# Nanobody substitutions against methylmalonyl-CoA epimerase

A helical leucine, flanked by acidic residues, was the hydrophobic landmark of this site on methylmalonyl-CoA epimerase from Sulfolobales. All structures and changes in binding below came from prediction, not measurement.

Target sequence: METQNIDHIGVVVENIDKAIKFYTTMLGMKLVHREDLLDRGIKVAFLTGTHGETAVELLEPINHEDMNNTVAKFLKTKGPGLHHLAVKVENIEKSLKELESNGLQLVDKVPRPGARGHLVAFIHPKSVMGVLLELVQPHE

Starting nanobody (VHH): QLQLVESGGGLVQAGGSLRLSCTASGSTGSMGWFRQGPGKEREFVAYINWSGSYKYYADSVKGRFTISRDNAKNTLYLQMNSLKSEDTAVYYCAAISISNEFRAVWGKGTRVTVSS

Here is the predicted structure of the unmutated complex.
Amino acid sequence: METQNIDHIGVVVENIDKAIKFYTTMLGMKLVHREDLLDRGIKVAFLTGTHGETAVELLEPINHEDMNNTVAKFLKTKGPGLHHLAVKVENIEKSLKELESNGLQLVDKVPRPGARGHLVAFIHPKSVMGVLLELVQPHE
Amino acid sequence: QLQLVESGGGLVQAGGSLRLSCTASGSTGSMGWFRQGPGKEREFVAYINWSGSYKYYADSVKGRFTISRDNAKNTLYLQMNSLKSEDTAVYYCAAISISNEFRAVWGKGTRVTVSS
């Protein structure tokens, strides 16, 4: 497996509109994409610096009271904060098979559609020294 | 503004089947079904992307419910089989509005009651 780049850092927030305003006005970042992910029950927003490489992905649960939603549960139990690290890979299916064959625990055994039309899969933090790791394969 | 109208709810006996429909007033991106049972929070039921190539279900409905869509009619469907009393809820349609920054739009819901 080869990591091509750090794709984004996921940050859970209480209010995505307020967070977008902070990152754009105080940190000079650009809002490059936002999307509601119905299957994950979250709102997301991607912000980059002026050179447009690694993004901050802001996450807010659509229903803050839905304790079956992992992001809502994170927000209620741990508060807003850093949630996951995402790395870009060329072939997510091959990467998942290789990681699993090396004994890593997968949260997602099969890639799923994520934001921006990309394919994504999560690796269990138990296997990543406490970090929730996401693999991202860009669409094309 | 994109509008969503659900239909097909009603009273059905346990073990029975029901088909829900949701008609959108225009083109949408991804769509999904959610439900809210008595005294519960709204929960995810099923999801379908625009092409229908990817579908995703809550564990509680896998194997019993099937989501589908007809893009020519701007209509989303939920085929519900082997219904249980715990499926009693108001079912809500959701759709992604591409023209409104990929934000979700919600229908007003249709009630499904599963009796023993």

Numbering ran sequentially along each chain, not by an antibody scheme. Initially, the binder's F34, Y47, A94 and I96 surrounded that leucine, target L38. Binder residues 102 to 104 lay along the target strand from H33 to D36, while binder Y54 and Y56 met another strand at R112. Each design was made from the working design, the best-ranked sequence up to that point.

## Y47I

Y47I was predicted to impair binding. The tyrosine had rested against target L38 and D39, and with isoleucine the nanobody could not be placed reliably. A branched aliphatic side chain was probably a poor substitute for the broad face of a ring.

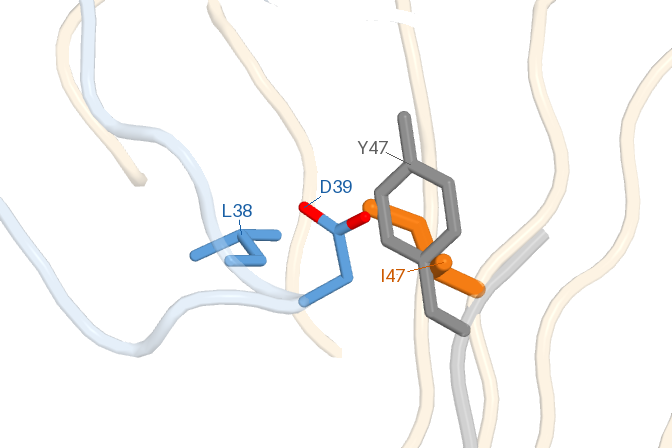
Y47I beside target L38 and D39, with the old side chain gray, the new one orange and target residues blue. These views use one predicted model apiece and draw its polar contacts as dashes; the text counts only contacts that most of the models share.

## Y54T and E101I

Combining Y54T with E101I gave a predicted loss. Binder Y54 had covered target R112 and P113, whereas E101 only grazed target R34. No dependable pose emerged. Threonine may have been too short to replace the ring, although neither substitution was tested alone.

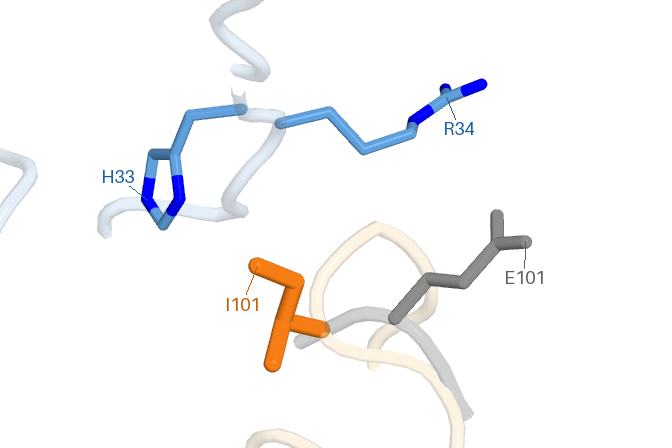
E101I near target H33 and R34, overlaid on the earlier pose.

## Y56E and F102N

A predicted loss followed Y56E with F102N. The pair removed rings that had touched target R112 and target H33 and E35, respectively, and left the binding position uncertain. Glutamate can pair with arginine, but any such attraction apparently did not compensate.

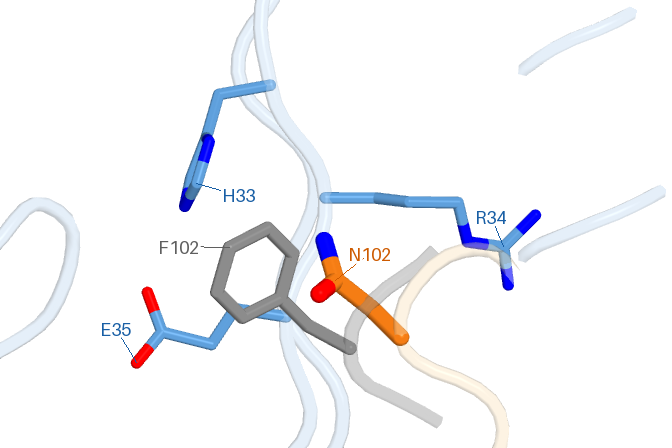
F102N superimposed on the earlier pose, with target H33, R34 and E35.

## Y47K and Y56H

Together, Y47K and Y56H were predicted to impair binding. The tyrosines had met the target's L38–D39 patch and R112, respectively, and their replacements yielded no trustworthy complex. Flexible lysine and smaller histidine plausibly covered those surfaces less well.

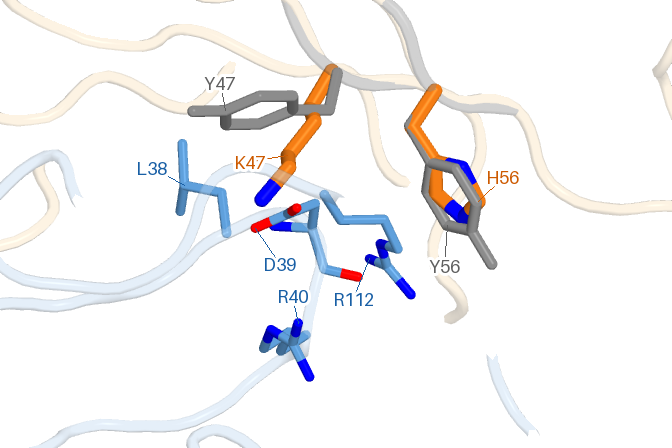
Y47K and Y56H on the earlier pose, near target L38, D39 and R112.

## S51V and Y54T

The design carrying S51V and Y54T showed a predicted loss. Binder S51 had made no consistent contact, so losing the Y54 ring from target R112 and P113 seemed the likelier cause. Without a reliable pose, valine's role remained unknown.

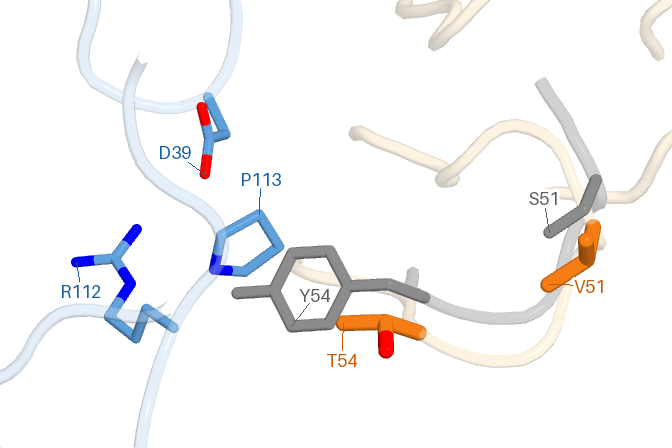
S51V and Y54T with target D39, R112 and P113.

## E101Y and F102L

Pairing E101Y with F102L produced a predicted loss. Binder E101 had been peripheral, while F102 lay against target H33 and E35 and shared a backbone hydrogen bond with D36. The new geometry was uncertain, and either the added bulk at 101 or the altered shape at 102 could have disturbed that pairing.

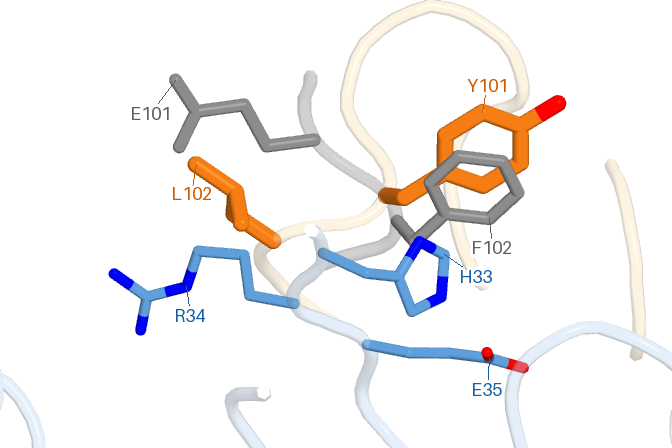
E101Y and F102L overlaid on the earlier pose beside target H33, R34 and E35.

## Y47G

On its own, Y47G was predicted to impair binding. Glycine left no side chain to meet target L38 and D39, and no convincing pose was found. As with isoleucine, the result suggested that the ring mattered.

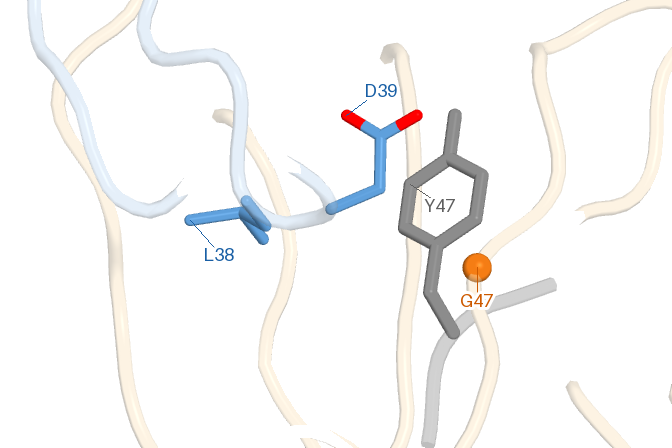
Y47G next to target L38 and D39.

## Y54K and R103K

Y54K with R103K brought a predicted loss. The first substitution replaced a ring lying on target R112 and P113 with a positive charge, which arginine could repel. The second retained a positive charge that had sat near target R34. The modelled complex was too uncertain to distinguish their effects.

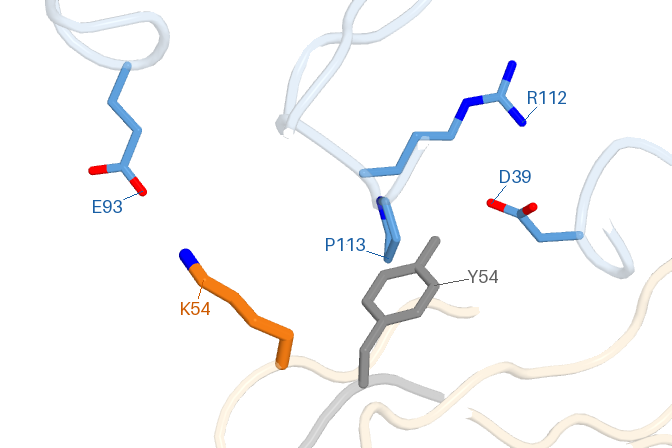
Y54K with target D39, R112 and P113.

## I96H and F102Q

Binding was predicted to be impaired by I96H plus F102Q. Binder I96 had touched target D36 and L38, and F102 the adjoining strand. Both became more polar, perhaps at the cost of close packing, but no secure placement was available to confirm this.

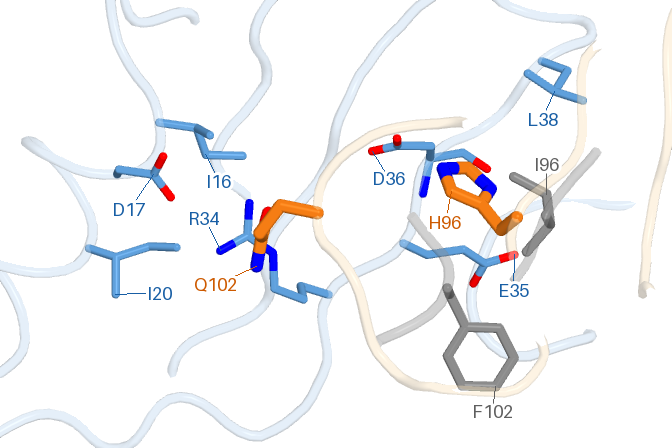
I96H and F102Q on the earlier pose, near target R34, E35, D36 and L38.

## F102H

F102H gave a predicted gain and entered the working design. Histidine kept the contact with target E35 and the backbone hydrogen bond to D36, but lost the contact with H33. A polar ring may have suited the acidic surroundings, though the contacts alone did not explain the improvement.

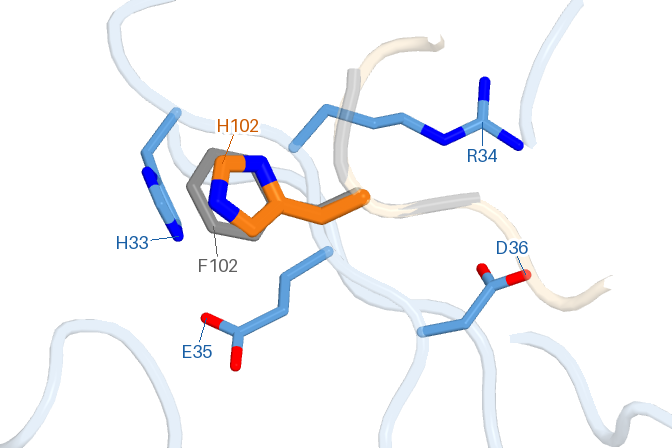
F102H along target H33, R34, E35 and D36.

## G29Y and E101P

G29Y with E101P caused a large predicted loss. Binder G29 had lacked a steady partner and E101 had merely brushed target R34 and E35, yet the variant had no reliable pose. Replacing flexible glycine or introducing rigid proline may have distorted the binder's loops.

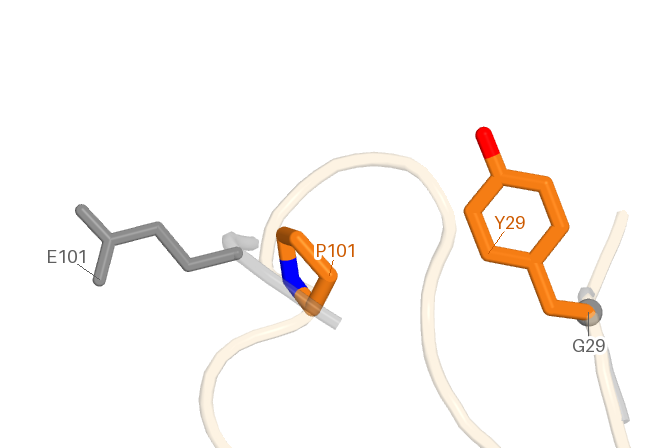
G29Y and E101P on the earlier pose, with no target residue close enough to draw.

## Y47D and Y56R

Introducing Y47D and Y56R was predicted to impair binding severely. An acid replaced the ring beside target L38 and D39, and a base replaced the ring beside target R112. Like-charge repulsion was plausible at both places, although the new contacts could not be established.

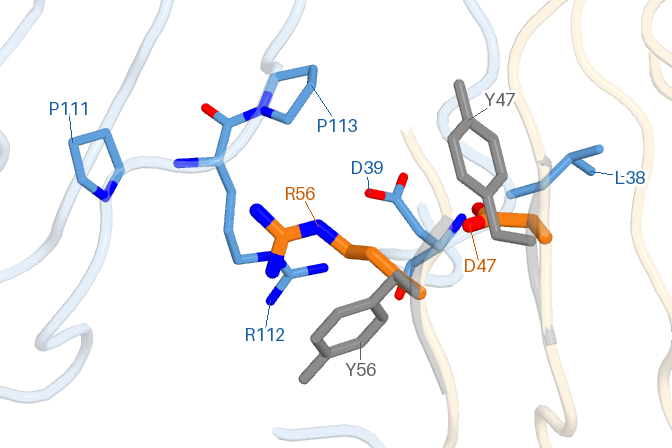
Y47D and Y56R superimposed on the earlier pose, with target L38, D39 and R112.

## Y47F and K55T

Y47F and K55T were predicted to improve binding, and both were carried forward. Phenylalanine still lay against target L38 and D39, suggesting that the hydroxyl was dispensable. Position 55 made no steady contact before or after, while binder E101 now settled against target R34. The gain could not be assigned to either substitution alone.

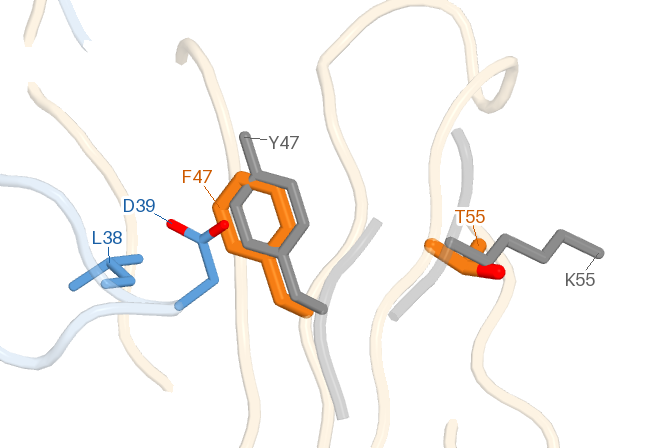
Y47F and K55T, shown with target L38 and D39.

## E101D and H102R

A predicted gain came with E101D and H102R, and both joined the working design. Aspartate maintained the contact with target R34. Arginine preserved the E35 contact and the D36 backbone bond, and also reached target H33. Charge complementarity with R34 and E35 may have helped, although neither new residue formed a modelled salt bridge.

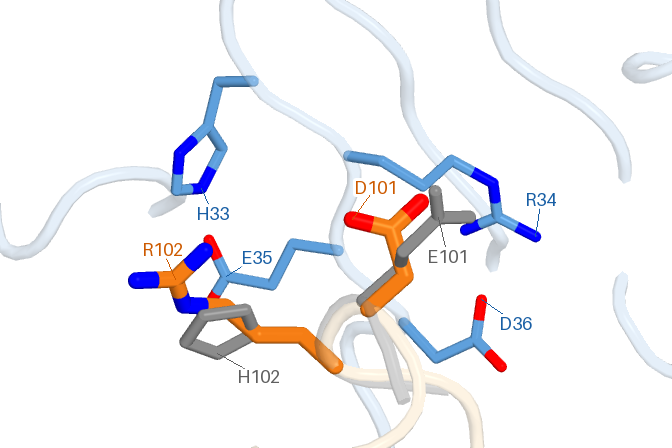
E101D and H102R beside target H33, R34, E35 and D36.

## Y56R and R102I

The combination of Y56R and R102I led to a large predicted loss. Binder Y56 had by then touched both target D39 and R112, while R102 spanned H33 and E35. No credible pose remained. Repulsion from R112, the shorter nonpolar side chain at 102, or both could have been responsible.

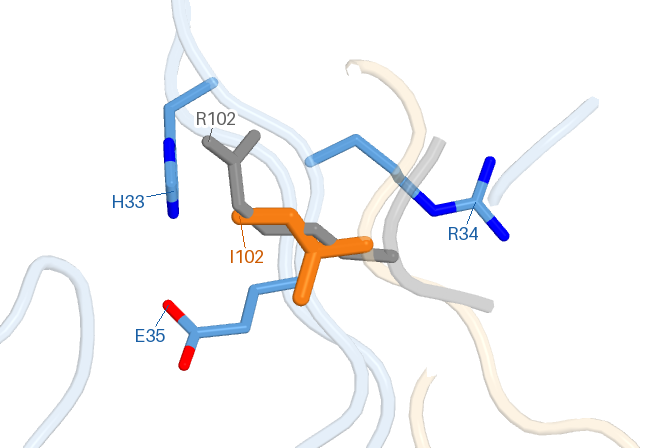
R102I near target H33, R34 and E35.

## Y54I

Y54I alone was predicted to impair binding greatly. In the working design, the tyrosine had hydrogen-bonded to target R112 and rested on P113. Isoleucine kept only the P113 contact, and binder F44 also lost its hold on target L38 and D39. The tyrosine therefore seemed to help position the wider interface.

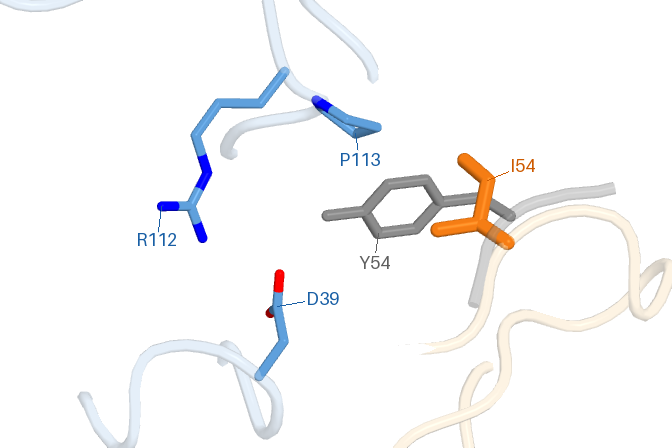
Y54I with target D39, R112 and P113.

## I96D and A104L

A large predicted loss accompanied I96D with A104L. Binder I96 had adjoined target D36 and L38, while A104 had sat against D36 and hydrogen-bonded to it through the backbone. The variant could not be placed with confidence. Aspartate may have repelled D36, and leucine may have crowded it.

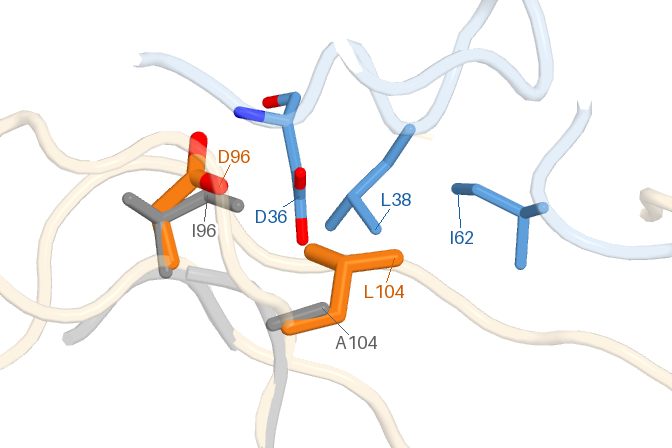
I96D and A104L overlaid on the earlier pose, near target D36, L38 and I62.

## Y47F, K55T, E101D and F102R combined

The best design overall carried these substitutions and showed a large predicted gain over the start, with a moderately confident interface.

Final sequence: QLQLVESGGGLVQAGGSLRLSCTASGSTGSMGWFRQGPGKEREFVAFINWSGSYTYYADSVKGRFTISRDNAKNTLYLQMNSLKSEDTAVYYCAAISISNDRRAVWGKGTRVTVSS

Beyond the contacts described above, binder E41 hydrogen-bonded to target N63 and touched E65. Binder R103 formed a salt bridge with target D17, despite remaining close to positively charged R34.

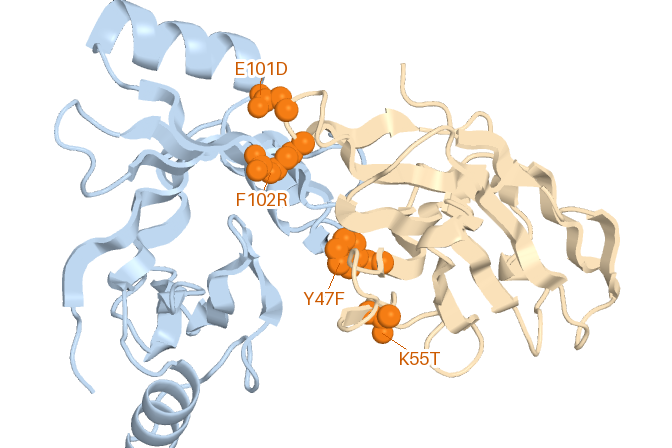
The final complex, with the target pale blue, the binder pale orange and side chains that differed from the start as orange spheres.

The predictions favored a hydrophobic enclosure for target L38, built from binder F34, F44, A94, I96 and an aromatic ring at 47, phenylalanine in the best design. At target R112 and P113, they favored tyrosines at 54 and 56, with Y54 supplying both packing and a hydrogen bond. Along the H33–D36 strand, they favored backbone hydrogen bonds from 102 and a small A104, with histidine or arginine at 102, the latter alongside D101.

They disfavored removing the rings at 47 or 54. On the less direct evidence of paired substitutions, they also argued against replacing Y56, putting proline at 101, placing acids beside target D36 or D39, and adding positive charge beside target R112.